The target was Rho termination protein from an unclassified member of the Acidobacteriota, possibly just one domain of it. The site comprised a nonpolar patch and neighboring charged residues, spread over helices and their adjoining loops.

Target sequence: MEWKDLEKMTVLKLREEALKFPEIEGVHGKNKEQLMDELAKSLGIEKPHVHFAEKVVHTKSDLKHKIKELKTERENVLQAHDHKKLHDVRRQVHKLKHEIRKIEAKAAHS

Starting antibody Fv: VH: QVQLVQSGAEVKKPGASVKVSCKASGYTFKRYFIHWVRQAPGQGLEWMGYINPNTGKAKYNEKFKGKATMTSDTSASTAYMELSSLRSDDTAVYYCARSPPLGPLSFDYWGQGTTVTVSS VL: DIVMTQSPSTLSASVGDRVTITCKASQSISKHLAWYQQKPGKAPKLLISDASTLQSGVPSRFSGSGSGTEFTLTISSLQPDDFATYFCQQGLKLPLTFGQGTKLEIK

The two are predicted to dock like this:
Amino acid sequence: MEWKDLEKMTVLKLREEALKFPEIEGVHGKNKEQLMDELAKSLGIEKPHVHFAEKVVHTKSDLKHKIKELKTERENVLQAHDHKKLHDVRRQVHKLKHEIRKIEAKAAHS
Amino acid sequence: QVQLVQSGAEVKKPGASVKVSCKASGYTFKRYFIHWVRQAPGQGLEWMGYINPNTGKAKYNEKFKGKATMTSDTSASTAYMELSSLRSDDTAVYYCARSPPLGPLSFDYWGQGTTVTVSS
Amino acid sequence: DIVMTQSPSTLSASVGDRVTITCKASQSISKHLAWYQQKPGKAPKLLISDASTLQSGVPSRFSGSGSGTEFTLTISSLQPDDFATYFCQQGLKLPLTFGQGTKLEIK
């Protein structure tokens, strides 16, 4: 049993498995990554080392938050009919989405 | 050649305690749960609980809370179950059994059983 | 607790017979059911996991079926080595529970 075997499971399957472990609490309140972390700990499975975590400034959560802010700015720029700014905002959103995909690819590959 | 070898038969008086051992070999001990199952004379099988050797945490059937204490020694690849305040109705064969920790919990390998007899 | 009910409690049969043992769960356990064989003075032996998955080294005359609340163990042509007690067990929820057993006797 390895980390990748947990990654293949749905959140529903991970929840079902976690309920069988006495050391894992609050199962229904946990997301997939939390359930995987708890199960790996209980199973003695090592979580792959992820080097992009060293770039603490740009976590997946931080990037998602920034995309949400840019989408709000995009709406304002659209209402102001500023086509140059609209292009720049769209380009920034695309770039941040690409960064999220890189983080997800690295985590899945490691 | 997975093997679970239990300690020998015990004869005890009411009120005493007993500690049964289950030594595992042929696999990575901390990767599997160790369950304890009892079988009273002429009776069926009754699940008592298990220990996760990786964490040292145990889960008990509510019926046996306060009666059974499950522990393990990972360096010795050995699980233990202690029964306290023995009564005559604790007379049974006690099995240890291994399960994979993921998927349905089923017992793919069993110890040979330890007979515990409680009589005055 | 999930109650597992086996039927029959005792079954008499002859070598060569087709034998069926039934196990009912008090609530759905999906396919999380195991079957064990136990001979006098011996530990139980796992025959079938996940309702239908035959364990390595178990003869192909043993088969399992069912899902949800009803399950069967079938021995297609009974052999002398098959006279034993059989238990079902649900592996879905703690506490894990067994059926009361079915004693298969020679007729």

HC and LC mark the binder's heavy and light chains, and numbering is sequential along each chain. Every structure here, like every gain, loss or lack of change, was estimated by computation rather than measured.

At the start, HC Phe33 lay against target Phe21, while CDR-H2 met target Lys20, Pro22, Glu23, Lys41 and Ser42. CDR-H3 reached target Met1, Glu17, Lys20 and Leu43. Each step was compared with the baseline, the best design up to that point.

## Step 1: HC 101

With leucine in place of HC Pro101, predicted affinity rose, and the variant became the baseline. Proline had touched only target Leu43. Leucine also reached target Phe21, and its backbone hydrogen-bonded to target Lys20. HC Arg31, Phe33 and Leu102 gained contacts with target Met1, Lys20 and Leu6, respectively, although HC Asn54 lost its hydrogen bonds. A longer nonpolar side chain on a freer backbone probably fitted the patch better.

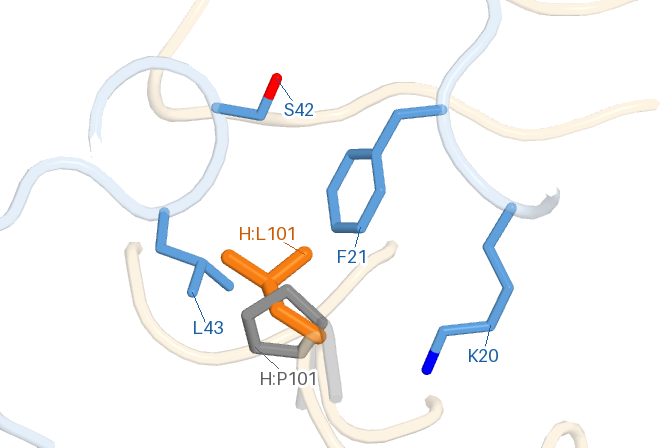
Leucine (orange) in place of HC Pro101 (gray), with target Lys20, Phe21, Ser42 and Leu43 (blue). These views use one predicted model apiece and draw its polar contacts as dashes; the description keeps to bonds found in a majority of the models.

## Step 2: HC 52, 58 and 101

Aspartate in place of HC Asn52, methionine in place of HC Ala58 and phenylalanine in place of HC Leu101 were strongly disfavored by the calculation. No reliable complex emerged. Asparagine had bonded to the backbone of target Ser42, and aspartate lacks its hydrogen-bond donor, but no single mutation could be blamed.

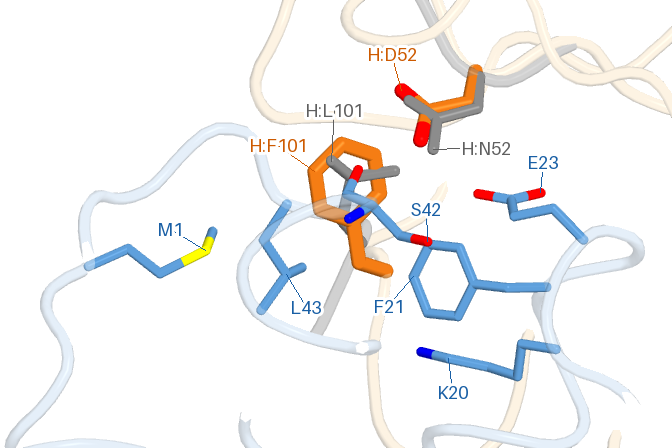
HC Phe101 and Asp52, overlaid on the baseline pose near target Phe21, Ser42 and Leu43.

## Step 3: HC 101

Tyrosine in place of HC Leu101 made a poorer predicted binder. The ring still met target Phe21 and Leu43, but the backbone bond to target Lys20 disappeared, as did the contacts that HC Arg31, Phe33 and Leu102 had gained in step 1. Its bulk may have shifted the loop.

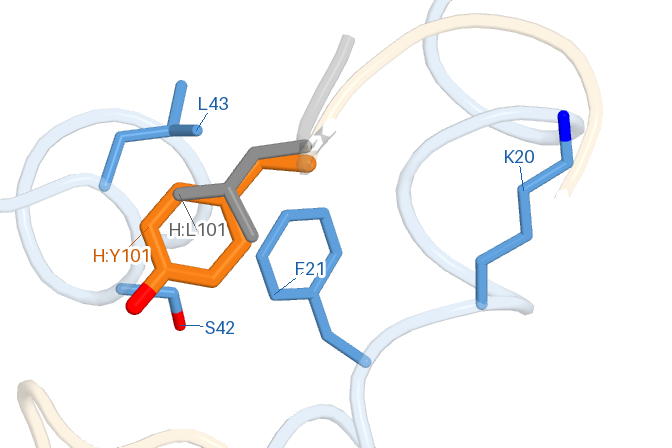
Tyrosine in place of HC Leu101, beside target Lys20, Phe21 and Leu43.

## Step 4: HC 55, 58 and 100

Histidine in place of HC Thr55, valine in place of HC Ala58 and glutamate in place of HC Pro100 were together expected to hurt. Histidine hydrogen-bonded to target Glu23, which threonine had only grazed, and the glutamate backbone bonded to target Lys20. However, valine made no lasting contact, and HC Leu101 lost touch with target Phe21. That lost packing may have outweighed the new bonds.

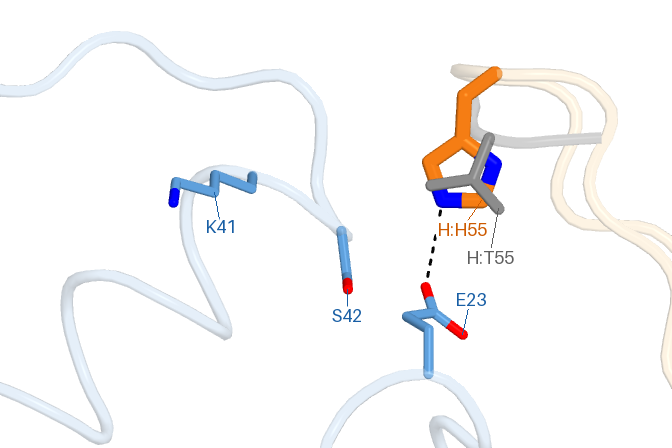
Histidine in place of HC Thr55, with target Glu23, Lys41 and Ser42.

## Step 5: HC 33

Tyrosine in place of HC Phe33 was predicted to be severely damaging. This CDR-H1 ring had rested on target Lys20 and Phe21, whereas the variant could not be placed with confidence. Tyrosine adds only a hydroxyl, which perhaps found neither room nor a bonding partner.

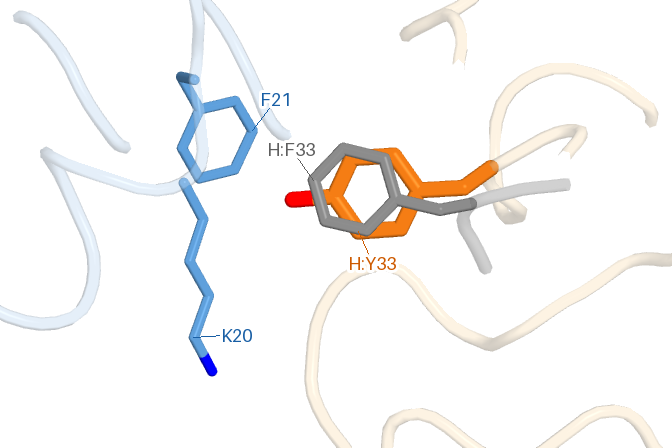
Tyrosine in place of HC Phe33, near target Lys20 and Phe21.

## Step 6: HC 103

With histidine in place of HC Gly103, predicted affinity fell sharply. The glycine backbone had hydrogen-bonded to target Glu17 and Lys20, and the variant had no dependable binding geometry. Lacking a side chain, glycine probably allowed a close approach or a turn in CDR-H3 that histidine could not manage.

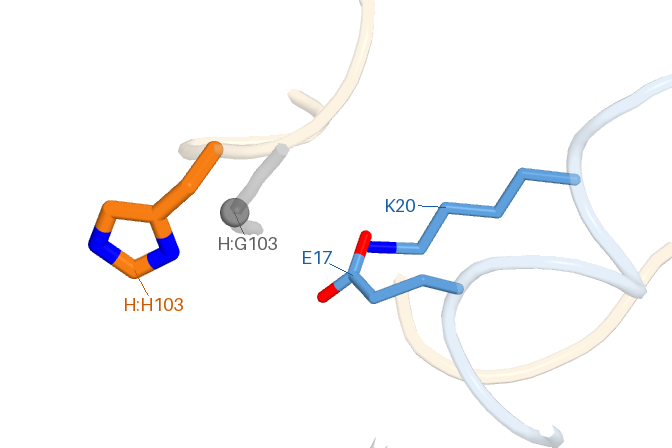
Histidine in place of HC Gly103, with target Glu17 and Lys20.

## Step 7: HC 101

Lysine in place of HC Leu101 was disfavored by the calculation. It still lay against target Phe21 and Leu43, presumably through its hydrocarbon stem. As with tyrosine, though, the backbone bond to target Lys20 and the neighboring gains of step 1 vanished. New CDR-H2 contacts did not compensate, suggesting that the seating of CDR-H3 mattered more.

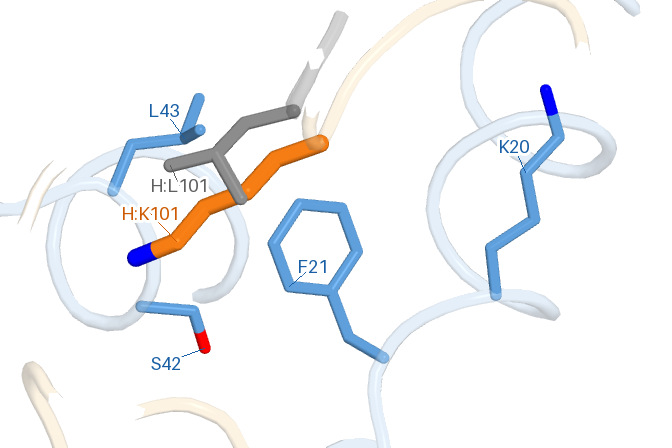
Lysine in place of HC Leu101, beside target Lys20, Phe21 and Leu43.

## Step 8: HC 31, 101 and 102

Histidine in place of HC Arg31, with isoleucine in place of both HC Leu101 and Leu102, gave a much poorer predicted binder. Its placement was uncertain. Arginine had held target Met1, while the leucines had covered target Met1, Leu6, Met9, Phe21 and Leu43. Isoleucine branches nearer the backbone and may have crowded the loop, though losing arginine could also have mattered.

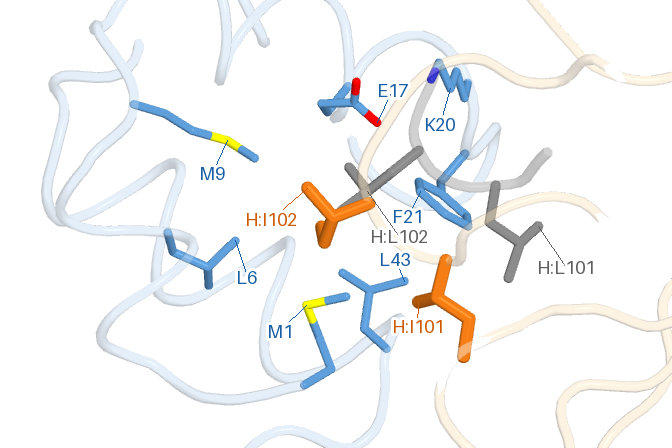
Isoleucines in place of HC Leu101 and Leu102, near target Met1, Met9, Phe21 and Leu43.

## Step 9: HC 101

Aspartate in place of HC Leu101 was expected to hurt badly. No trustworthy pose was found. Taking leucine's position against target Phe21 and Leu43 would probably have stripped water from a charged group while offering little packing in return.

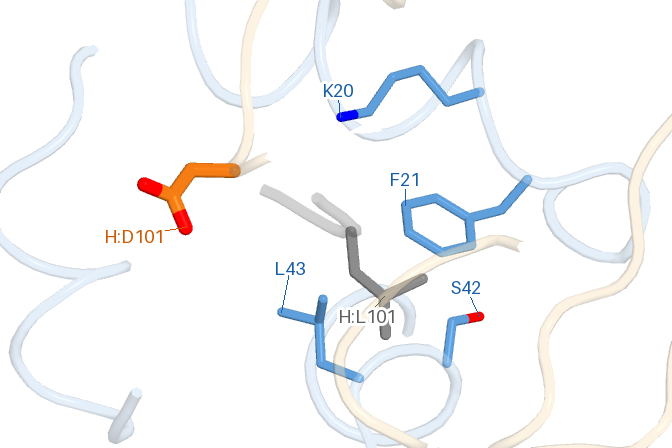
Aspartate in place of HC Leu101, overlaid on the baseline pose by target Phe21 and Leu43.

## Step 10: HC 52, 101 and 105

With tyrosine in place of HC Asn52, phenylalanine in place of HC Leu101 and proline in place of HC Leu105, predicted affinity fell steeply. The original residues had engaged target Ser42, Phe21, Leu43 and Lys20, but the new contacts could not be modelled reliably. Added bulk or proline's backbone constraint might have been responsible.

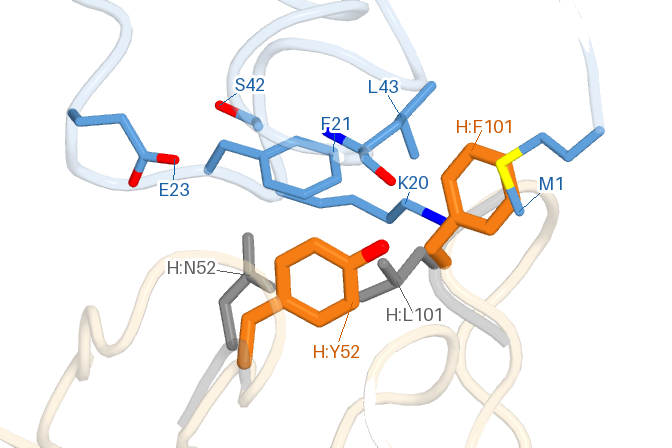
HC Phe101 and Tyr52, overlaid on the baseline pose near target Phe21, Ser42 and Leu43.

## Step 11: HC 52 and 102, LC 92

Isoleucine in place of HC Asn52, phenylalanine in place of HC Leu102 and aspartate in place of LC Leu92 were predicted to be very damaging. Isoleucine touched target Leu43 but gave up the bond to target Ser42. Phenylalanine kept leucine's partners, although HC Arg31 stopped packing against target Met1. LC 92 had no stable contact before or after. The lost hydrogen bond was one plausible cause.

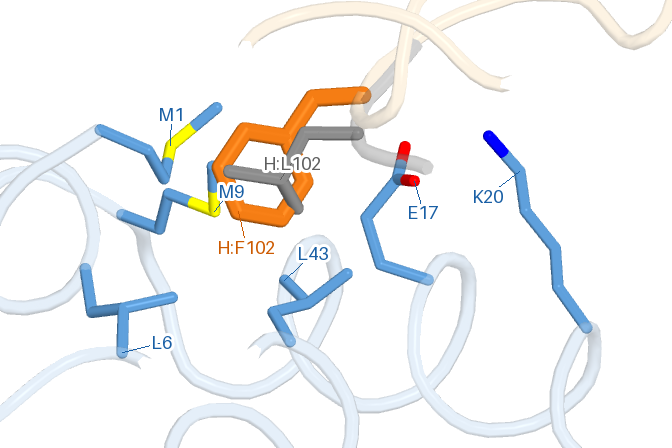
Phenylalanine in place of HC Leu102, among target Met1, Leu6, Met9, Glu17 and Leu43.

## Step 12: HC 54

Valine in place of HC Asn54 was favored by the calculation and joined the baseline. Asparagine had been lying against target Leu43 and Gly44 without hydrogen-bonding to them. Valine kept both contacts and added target Ser42. A compact nonpolar group probably suited this CDR-H2 position better than an amide with no partner on the target.

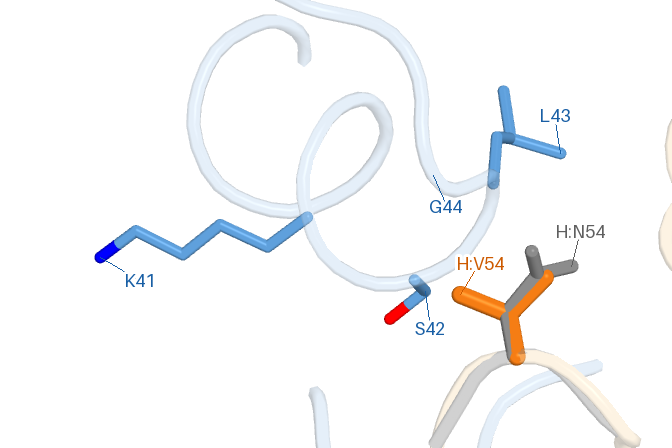
Valine in place of HC Asn54, with target Ser42, Leu43 and Gly44.

## Step 13: HC 57

Alanine in place of HC Lys57 was predicted to be tolerated, with no clear change, so the baseline stood. Alanine kept the contact with target Glu23 and added target Pro22, suggesting that the positive charge was dispensable. Among other shifts, HC Asn52 gained a bond to target Glu23 while HC Leu101 lost its bond to target Lys20, perhaps an even trade.

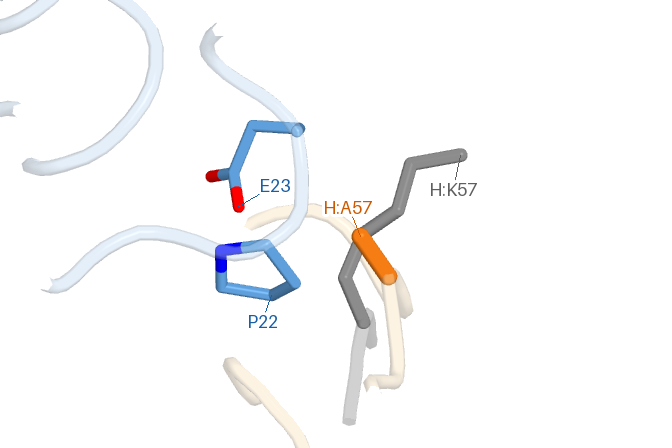
Alanine in place of HC Lys57, beside target Pro22 and Glu23.

## Step 14: HC 52 and 55, LC 94

Tyrosine in place of both HC Asn52 and Thr55, with aspartate in place of LC Leu94, made a far poorer predicted binder. HC Tyr52 retained the bond to target Ser42, and both rings reached target Glu23. Aspartate lost leucine's faint contacts. Elsewhere, HC Arg31, Val54 and Leu102 lost packing against target Met1, Leu43 and Leu6, respectively, so the rings may have nudged the binder away from the nonpolar patch.

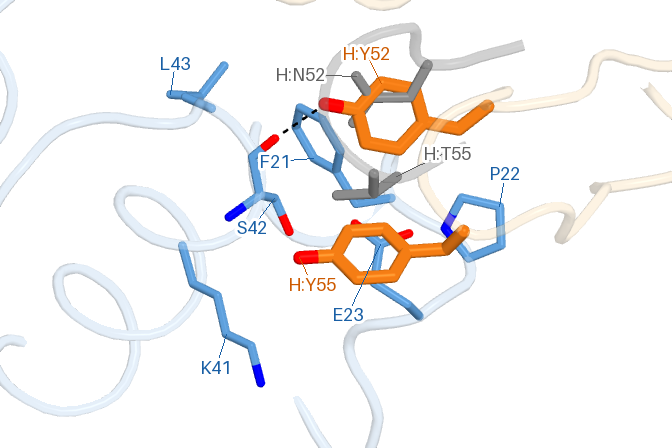
Tyrosines in place of HC Asn52 and Thr55, near target Phe21, Glu23 and Ser42.

## Step 15: HC 57 and 58, LC 94

Alanine in place of HC Lys57, arginine in place of HC Ala58 and serine in place of LC Leu94 were expected to help, and all entered the baseline. HC 57 still touched target Glu23, HC 58 still only brushed target Pro22, and serine made no steady contact. HC Tyr50 gained target Pro22, and HC Asn52 gained target Phe21 and a bond to Glu23. Yet alanine alone had produced most of these gains without predicted benefit, so the contacts did not fully explain the result.

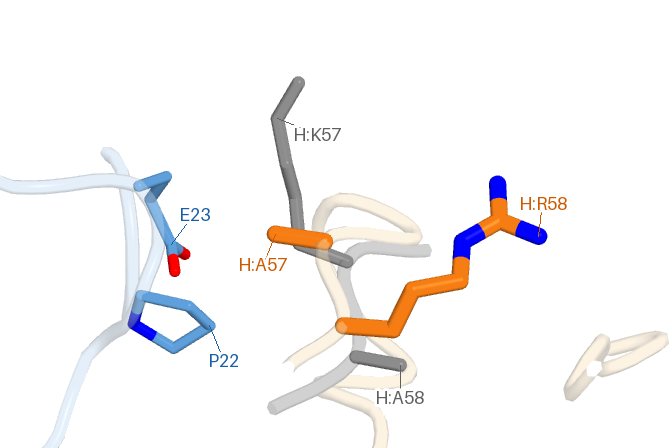
Alanine in place of HC Lys57 and arginine in place of HC Ala58, with target Pro22 and Glu23.

## Step 16: HC 105

Valine in place of HC Leu105 left predicted affinity about the same and was not kept. Both side chains rested against target Lys20, so the shorter one apparently sufficed.

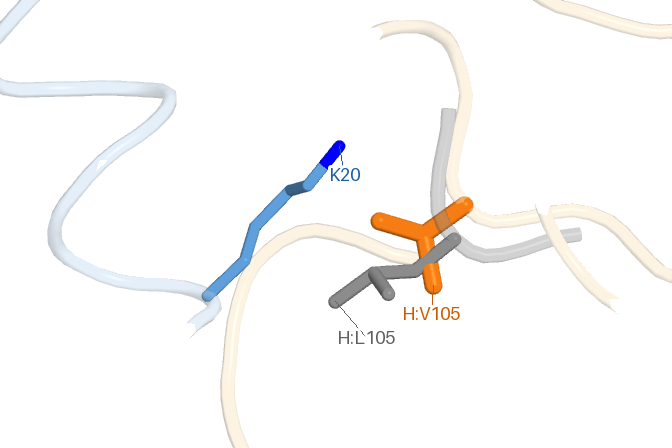
Valine in place of HC Leu105, beside target Lys20.

## The resulting design

The best design came from step 15 and was a far better predicted binder than the start. It carried HC Val54, Ala57, Arg58 and Leu101, together with LC Ser94.

Final sequences: VH: QVQLVQSGAEVKKPGASVKVSCKASGYTFKRYFIHWVRQAPGQGLEWMGYINPVTGARKYNEKFKGKATMTSDTSASTAYMELSSLRSDDTAVYYCARSPLLGPLSFDYWGQGTTVTVSS VL: DIVMTQSPSTLSASVGDRVTITCKASQSISKHLAWYQQKPGKAPKLLISDASTLQSGVPSRFSGSGSGTEFTLTISSLQPDDFATYFCQQGLKSPLTFGQGTKLEIK

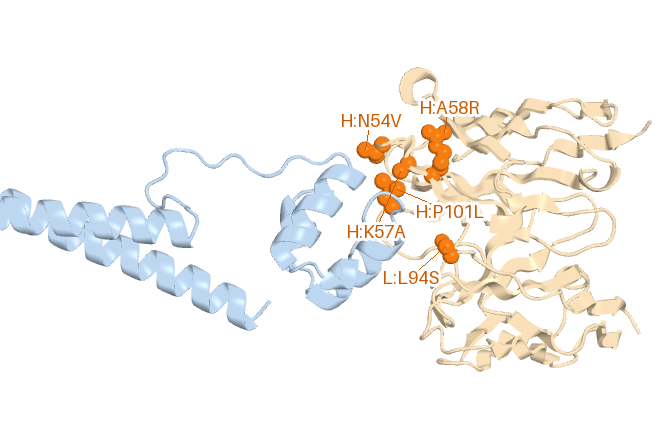
The final complex, with the target pale blue, the binder pale orange and the changed side chains as orange spheres.

The predictions favored an interface carried by the heavy chain, with LC His32 adding a bond to target Glu16. At its center, they preferred leucine at HC 101, against target Phe21 and Leu43, over proline, tyrosine, lysine and especially aspartate. HC Leu102 extended this nonpolar cover to target Met1 and Met9. Phenylalanine was strongly preferred to tyrosine at HC 33, as was glycine to histidine at HC 103, where the backbone bonded to target Glu17 and Lys20.

Around that center, the calculations favored a small nonpolar valine at HC 54 and accepted lysine or alanine at HC 57 and leucine or valine at HC 105. HC Tyr50, Asn52 and Thr55 supplied hydrogen bonds, and every variant replacing Asn52 fared far worse, though each carried other mutations too. Overall, the predictions argued against putting charge or extra bulk into the central patch.